Engineer: The target is the addiction module antidote protein from Anaerobiospirillum thomasii, possibly just one domain of it: MPWPTRPSIDFINIDEDCICLLNDALKTKDLKYVLTTLCVLARYKGMSKIAKESNTNRAHLYKILSENGNPSAKKLMQIMDVLGIELSATLKKHNNLKAI

The starting antibody Fv is: VH: DVQLQESGPSLVKPSQTLSLTCSVTGDSISSNQNSWIRKFPGNRLEYMGFVNYKGKTRYNPSLKSRISITRDTSKNQYYLDLNSVTTEDTATYYCANEGFAYWGQGTLVTVSA VL: DIVLTQSPATLSVTPGNSVSLSCRASQSIYQFLHWYQQKSHESPRLLIKYVKRLLSGIPSRFSGSGSGTDFTLSINSVETEDFGMYFCQQLFTSQPTFGGGTKLEIK

The predicted pose of the binder on its target:
């Protein structure tokens, strides 16, 4: 039996866990983790609604948020904006400016 | 405080139906995902399934033909029925809420002739 | 089914020492892993959600790490109350599964 290409939403408490999950996914620097988490968010909020607001359709949104998706940075930012997510940046703790 | 409490028989004969009740206080089952989990001798845990706030159910495929999870929101209770039991269904049965933060104390059900 | 393999099956430790418990998934479950403690005659107690998020009231000597297929529960300076069974659980699929457990016992 093939594994699903997207995570289940049955066991996630989205209100408490979602942003922490996304922040942890971003720290992995692995796009698959980021897309998997964004797919959970988009499904919870309504995939058709999110697709319409990000100028795409439901089927395409599922495709680009799959573990094999590769959305452009522009599309990713648009999806995050539609989801109500604001990104910010911090320096790593051991960032030595002399080495830059 | 949220509390869950399992109740039902501790001994069931093979081929009969195992029936358990989870009584919930301190929270509403109408706003929750209401799960059953069991622990076999030898410490193996198995997720059995849920009934959620809309009455939707989802069952472990290995139990699908034998399991039913139902609820009575007026009593704030939900139920497990497991048909055609064998000695391999001997386990401690737990109910748990969404997120698995709250569990009942568990009830040992022995299936024996 | 996603199989979670916990190792070692039993871990003997003197109180005050630190330990690490391993959970390996048969395929990537990303961050969708929880850790539970279960003492004799008690129900499972959720310790950690999503690899590293401690529940309120769980001592800070517990921590979790890992991603993908390899996960670790660490207990810094084990206390006598920590002895018991530890289970990992994946929630990546619609069919959650548990690991076989690690028994933490006094050396």
């Amino acid at each position: 039996m093939p594994w699903p290409t997207r995570p289940s939403i049955d066991f996630i408490n989205i209100d408490e866990d979602c942003i922490c999950l996304l922040n942890d996914a971003l720290k992995t620097k692995d796009l698959k983790y980021v897309l998997t988490t964004l797919c959970v968010l988009a499904r919870y909020k309504g995939m058709s609604k999110i697709a319409k607001e990000s100028n795409t359709n439901r089927a395409h949104l599922y495709k680009i948020l799959s573990e094999n998706g590769n959305p452009s940075a522009k599309k990713l930012m648009q999806i995050m904006d539609v989801l109500g997510i604001e990104l910010s940046a911090t320096l790593k703790k051991h960032n030595n400016l002399k080495a830059i | 405080d949220v509390q869950l409490q399992e109740s039902g028989p501790s001994l069931v004969k093979p081929s009969q139906t195992l029936s358990l009740t989870c009584s919930v206080t301190g929270d509403s089952i109408s706003s929750n995902q209401n799960s059953w989990i069991r622990k076999f001798p030898g410490n193996r845990l198995e997720y059995m399934g849920f009934v959620n706030y809309k009455g939707k159910t989802r069952y472990n495929p290995s139990l699908k033909s034998r399991i039913s999870i139902t609820r009575d929101t007026s009593k704030n209770q939900y139920y497990l029925d497991l048909n055609s039991v064998t000695t391999e269904d001997t386990a401690t049965y737990y109910c748990a809420n969404e997120g698995f933060a709250y569990w009942g104390q568990g009830t040992l059900v022995t299936v024996s002739a | 089914d996603i199989v979670l393999t916990q190792s070692p099956a039993t871990l003997s430790v003197t109180p005050g020492n630190s330990v690490s418990l391993s959970c390996r998934a048969s395929q990537s479950i990303y961050q969708f892993l929880h850790w539970y403690q279960q003492k004799s005659h008690e129900s499972p107690r959720l310790l950690i959600k999503y690899v590293k998020r401690l529940l309120s009231g769980i001592p800070s000597r517990f921590s979790g790490s890992g991603s993908g297929t390899d996960f670790t529960l660490s207990i810094n300076s084990v206390e006598t109350e920590d002895f018991g069974m530890y289970f990992c659980q994946q929630l990546f699929t619609s069919q959650p599964t548990f690991g076989g457990g690690t028994k933490l016992e006094i050396k």

Analyst: All structures and binding outcomes here are a model's predictions, not measurements.

Engineer: I number each chain sequentially, with H: and L: for the antibody's heavy and light chains and no prefix for the target. What does H:Phe100Tyr + L:Lys49Arg do? The CDR-H3 phenylalanine rests against Phe11, and the framework lysine forms salt bridges with Glu16 and Asp17.

Analyst: Predicted affinity falls, so the starting design remains our reference. The model cannot place this mutant reliably on the target. The added hydroxyl or the bulkier arginine may fit poorly, but their effects cannot be separated.

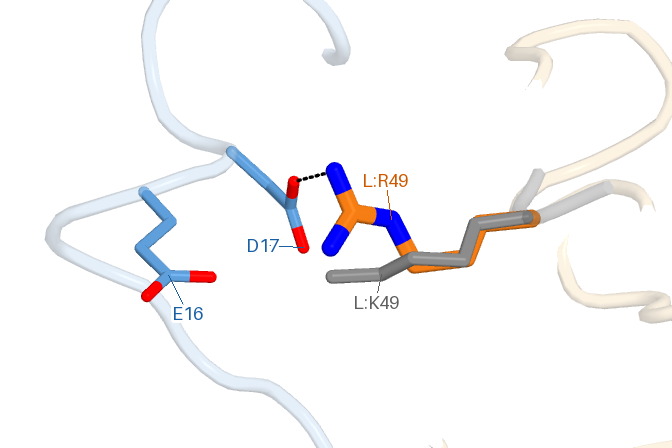
L:Lys49Arg beside Glu16 and Asp17, with the old side chain gray, the new one orange and target residues blue. Throughout, dashed lines are the polar contacts of just the one model drawn; the text follows the consensus of the predictions, so the two can differ.

Engineer: What about L:Phe92Tyr in CDR-L3? The phenylalanine lies against Pro7 and shares a backbone hydrogen bond with Ser8.

Analyst: Predicted affinity is about the same, and the reference stays. Tyrosine keeps both interactions, touches Arg6 and hydrogen-bonds to the Thr5 backbone. Elsewhere, H:Gln33 meets Phe11 while L:Gln27 leaves Trp3, so gains and losses may cancel.

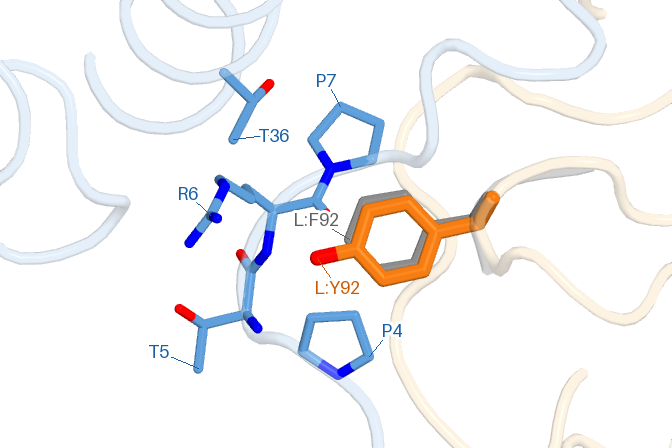
L:Phe92Tyr with target Pro4, Thr5, Arg6, Pro7 and Thr36.

Engineer: In the reference, L:Gln27 of CDR-L1 touches Trp3. How does L:Gln27Ser fare?

Analyst: Predicted affinity hardly moves, so glutamine stays. Serine makes no lasting target contact, while H:Gln33 picks up Phe11. The glutamine's contact with Trp3 appears dispensable.

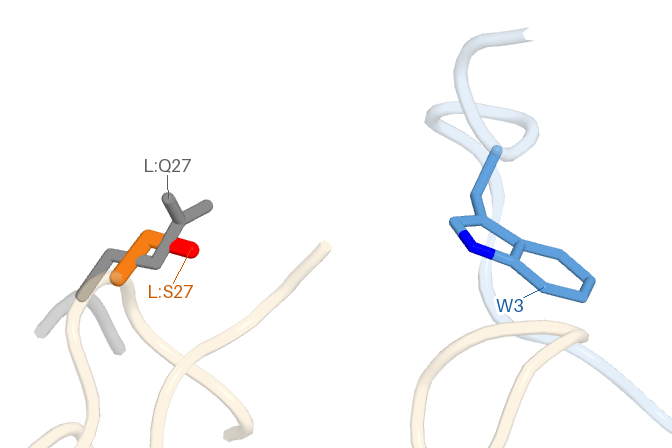
L:Gln27Ser with target Trp3.

Engineer: And H:Glu98Asn? This CDR-H3 glutamate only grazes Ile12 and Asn13.

Analyst: Predicted affinity rises, and this mutant becomes the reference. Asparagine merely brushes Asn13, but H:Gln33 now nestles against Asp10 and Phe11, while L:Gln27 loses Trp3. Removing a negative charge may suit this acidic stretch of the target and let neighboring residues settle closer.

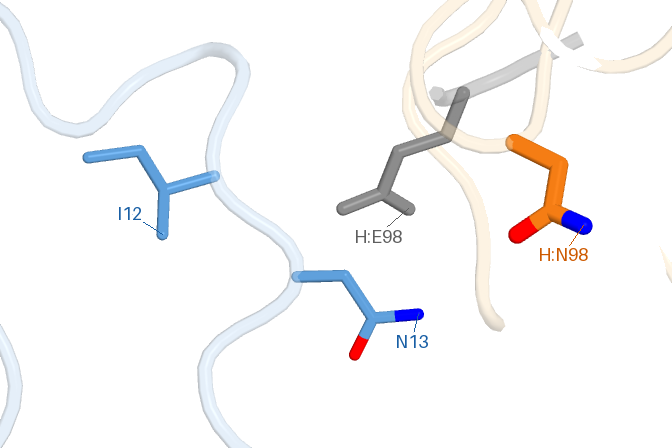
H:Glu98Asn with target Ile12 and Asn13.

Engineer: What does L:Phe92Tyr do on this background? The phenylalanine now lies along Thr5, Arg6 and Pro7, still bonded to the Ser8 backbone.

Analyst: Predicted affinity is essentially unchanged, and phenylalanine stays. Tyrosine holds Pro7 and the Ser8 bond but not Thr5 or Arg6. Either ring seems adequate for covering the proline.

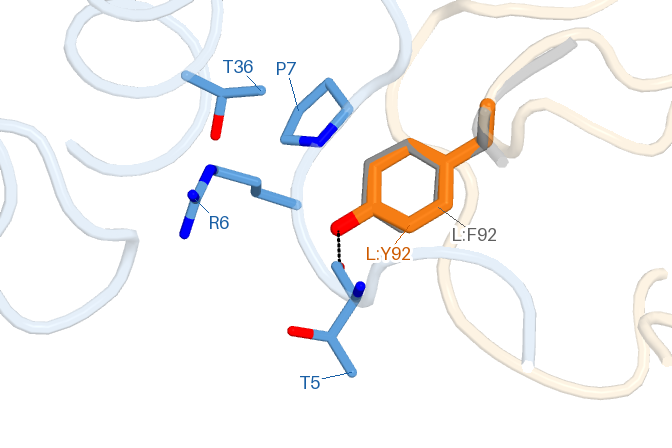
L:Phe92Tyr with target Thr5, Arg6, Pro7 and Thr36.

Engineer: H:Arg58 in CDR-H2 forms a salt bridge with Asp10. What happens with H:Arg58Thr?

Analyst: The mutant is about as likely to bind, by the model, and is not carried forward. Threonine scarcely reaches Asp10. Also gone are the L:Lys52 salt bridge to Asp24 and the contacts of H:Gln33 with Phe11 and L:Phe92 with Arg6. The contacts don't explain why this costs so little.

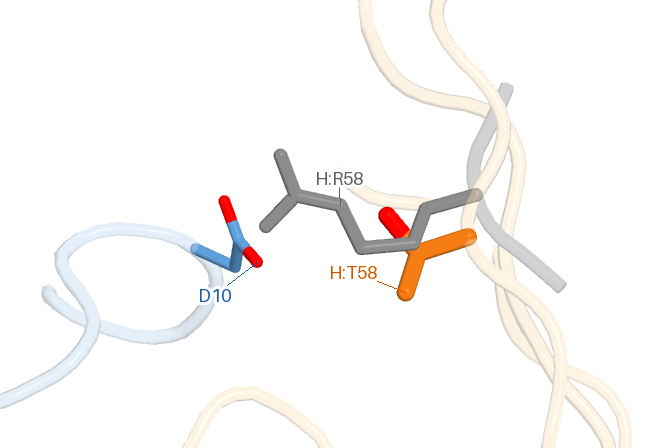
H:Arg58Thr with target Asp10.

Engineer: How about L:Arg53His in CDR-L2? The arginine touches Cys20 and pairs with the charge of Asp24.

Analyst: Predicted affinity holds steady, leaving the reference as it is. Histidine contacts both residues and hydrogen-bonds to Asp24, which probably stands in for the salt bridge.

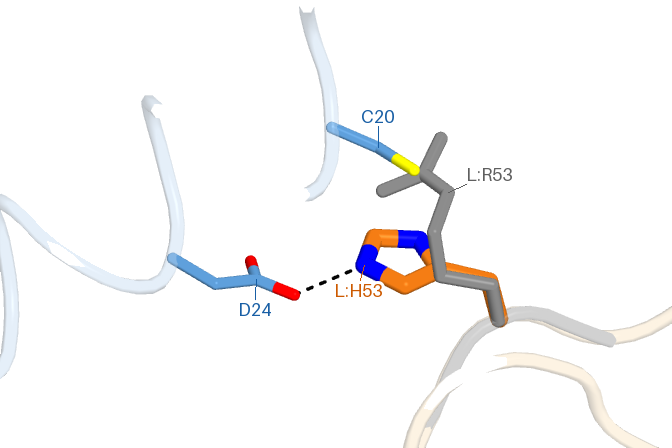
L:Arg53His with target Cys20 and Asp24.

Engineer: L:Tyr30 in CDR-L1 leans on Lys32 and Tyr33 and hydrogen-bonds to Glu67. What comes of L:Tyr30Phe?

Analyst: There is little change in predicted affinity, so tyrosine remains. Phenylalanine gives up the hydrogen bond but contacts Lys32, Tyr33, Thr36 and Glu67. This suggests that the ring matters more than its hydroxyl.

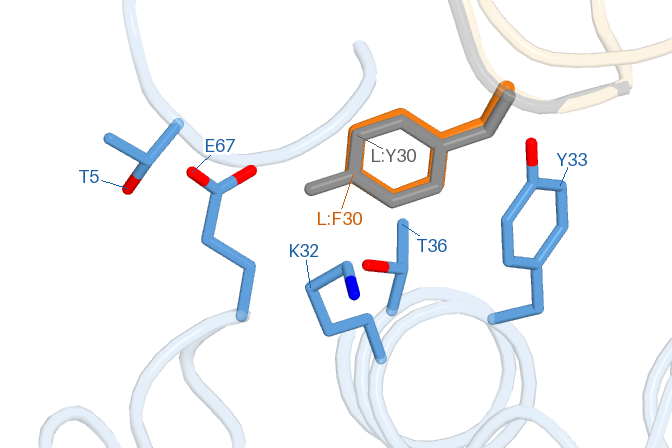
L:Tyr30Phe with target Thr5, Lys32, Tyr33, Thr36 and Glu67.

Engineer: In the same loop, L:Phe32 sits against Pro7 and Thr36. What about L:Phe32Asn?

Analyst: Predicted affinity falls sharply, and the substitution is dropped. The model finds no dependable binding arrangement, so new contacts cannot be described. A small polar amide probably cannot replace the ring's cover over this largely nonpolar patch.

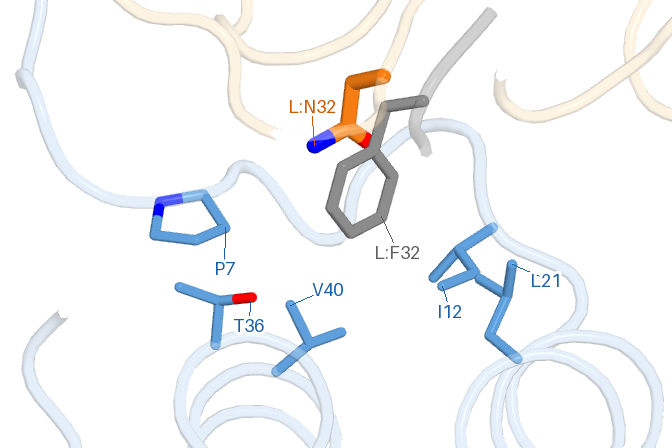
L:Phe32Asn with target Pro7, Ile12, Leu21, Thr36 and Val40.

Engineer: And L:Tyr30Glu, replacing the tyrosine that meets Lys32, Tyr33 and Glu67?

Analyst: Predicted affinity is lower, so the reference stands. Glutamate loses the ring's contacts and sits near Glu67, which likely repels it. L:Gln31 also loses its contact and hydrogen bond with Leu21, and L:Lys52 its salt bridge to Asp24.

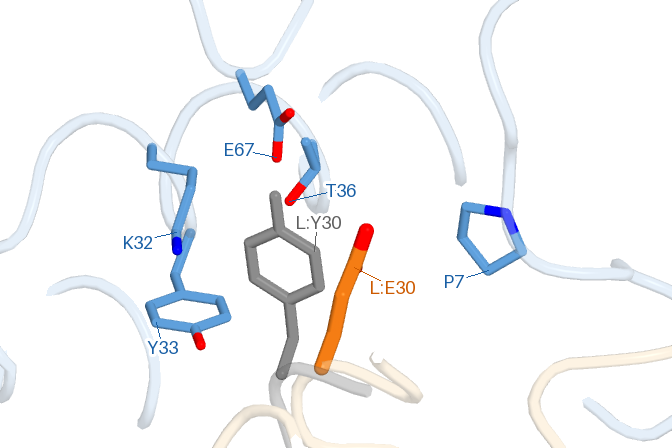
L:Tyr30Glu with target Pro7, Lys32, Tyr33, Thr36 and Glu67.

Engineer: H:Gly99 in CDR-H3 only skims Phe11. What does H:Gly99Tyr do?

Analyst: This mutant is more likely to bind, by the model, and becomes the reference. Tyrosine spreads across Phe11, Ile12 and Asn13, plausibly filling space that glycine leaves empty. H:Lys56 also gains a salt bridge to Asp10, though H:Gln33 no longer sits snugly against that residue.

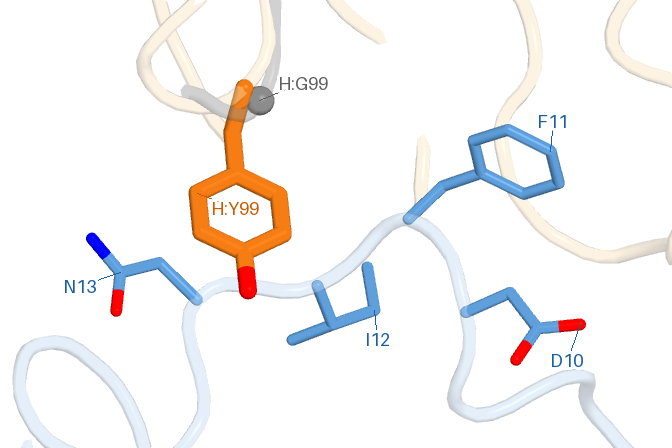
H:Gly99Tyr with target Asp10, Phe11, Ile12 and Asn13.

Engineer: How does H:Tyr53Asn + L:Tyr30Asp fare? The CDR-H2 tyrosine has no persistent target contact, while L:Tyr30 still meets Lys32, Tyr33 and Glu67.

Analyst: Predicted affinity falls, and neither substitution is kept. H:Asn53 finds no stable partner, and L:Asp30 just brushes Thr36. L:Gln31 no longer rests on Leu21, and the backbone hydrogen bond from L:Gly68 to Tyr33 disappears. Trading the ring for an acid is the likely cause, given L:Tyr30Glu, although the heavy-chain substitution may contribute.

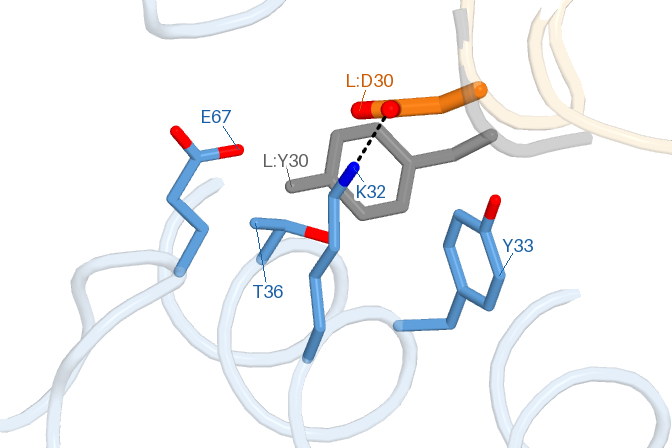
L:Tyr30Asp with target Lys32, Tyr33, Thr36 and Glu67.

Engineer: H:Phe50 in CDR-H2 contacts Asp10 and Phe11. What about H:Phe50Leu?

Analyst: Predicted affinity is much the same, and phenylalanine stays. Leucine keeps Phe11 but not Asp10, and the H:Lys56 salt bridge to Asp10 goes too. Nonpolar contact with Phe11 may be this position's main contribution.

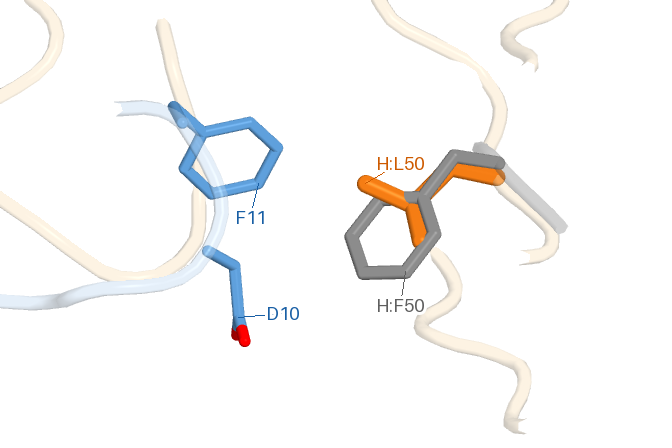
H:Phe50Leu with target Asp10 and Phe11.

Engineer: What happens with L:Leu91Ile + L:Phe92Tyr in CDR-L3? The leucine touches Phe11, and the phenylalanine lines Thr5, Arg6 and Pro7, with its backbone bonded to Ser8.

Analyst: Predicted affinity is higher, and both substitutions enter the reference. Isoleucine still touches Phe11. Tyrosine keeps Arg6, Pro7 and the Ser8 bond, and hydrogen-bonds to the Thr5 backbone. L:Phe92Tyr alone is neutral on earlier backgrounds, so isoleucine's branching may adjust the loop's fit, or the two may cooperate. Neither can be credited separately.

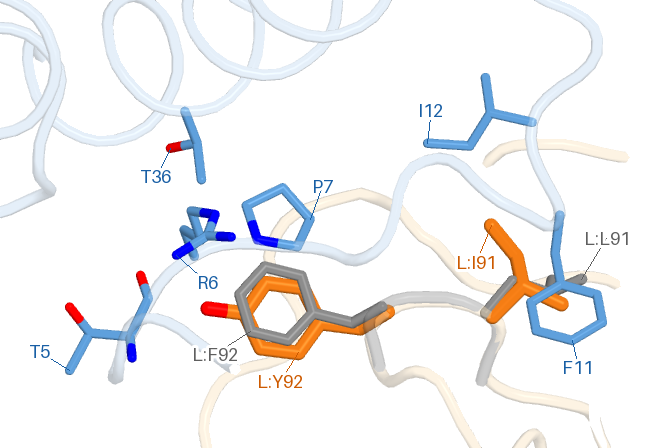
L:Leu91Ile + L:Phe92Tyr with target Thr5, Arg6, Pro7, Phe11, Ile12 and Thr36.

Engineer: And H:Tyr99Pro, where the CDR-H3 tyrosine covers Phe11, Ile12 and Asn13?

Analyst: By the model, this mutant is less likely to bind, so tyrosine stays. Proline touches only Phe11. H:Asn98 gains a hydrogen bond to Asn13, but L:Phe32 loses Leu21. Like glycine, proline probably covers too little of the target loop, and it may also constrain the antibody backbone.

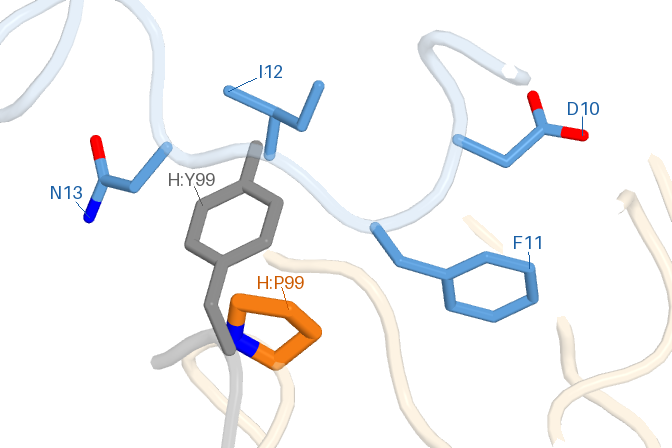
H:Tyr99Pro with target Asp10, Phe11, Ile12 and Asn13.

Engineer: Which design is best overall?

Analyst: The one carrying H:Glu98Asn + H:Gly99Tyr + L:Leu91Ile + L:Phe92Tyr. Its predicted affinity is far higher than the starting design's, and its interface is modelled with confidence. Its sequence is: VH: DVQLQESGPSLVKPSQTLSLTCSVTGDSISSNQNSWIRKFPGNRLEYMGFVNYKGKTRYNPSLKSRISITRDTSKNQYYLDLNSVTTEDTATYYCANNYFAYWGQGTLVTVSA VL: DIVLTQSPATLSVTPGNSVSLSCRASQSIYQFLHWYQQKSHESPRLLIKYVKRLLSGIPSRFSGSGSGTDFTLSINSVETEDFGMYFCQQIYTSQPTFGGGTKLEIK

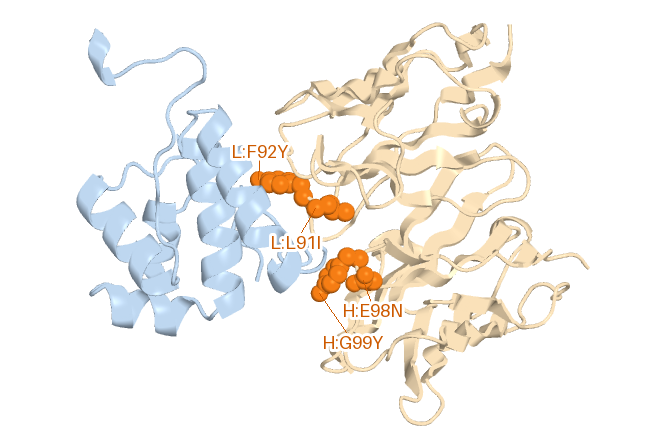
The whole final complex, with the target pale blue, the binder pale orange and side chains that differ from the start as orange spheres.

Engineer: So what does this target want from a binder?

Analyst: The predictions favor a hydrophobic, largely aromatic enclosure for Phe11, built from H:Tyr47, H:Phe50, H:Tyr99, H:Phe100, L:Ile91 and L:Pro96. Leucine is tolerated at H:50, but H:99 does best with a large ring that reaches Ile12 and Asn13, and H:98 with a neutral amide instead of an acid.

On the light chain, they favor rings at L:30 against Lys32 and Tyr33, at L:32 over Pro7, Ile12 and Leu21, and at L:92 beside Pro7, preferably tyrosine together with L:Ile91. Basic residues meet Asp10, Asp17 and Asp24 around this core, although H:Arg58 and L:Arg53 are each replaceable.

The predictions argue against an acid at L:30, glycine or proline at H:99, the pairing H:Phe100Tyr + L:Lys49Arg and, above all, exchanging the L:32 ring for a small polar residue such as asparagine.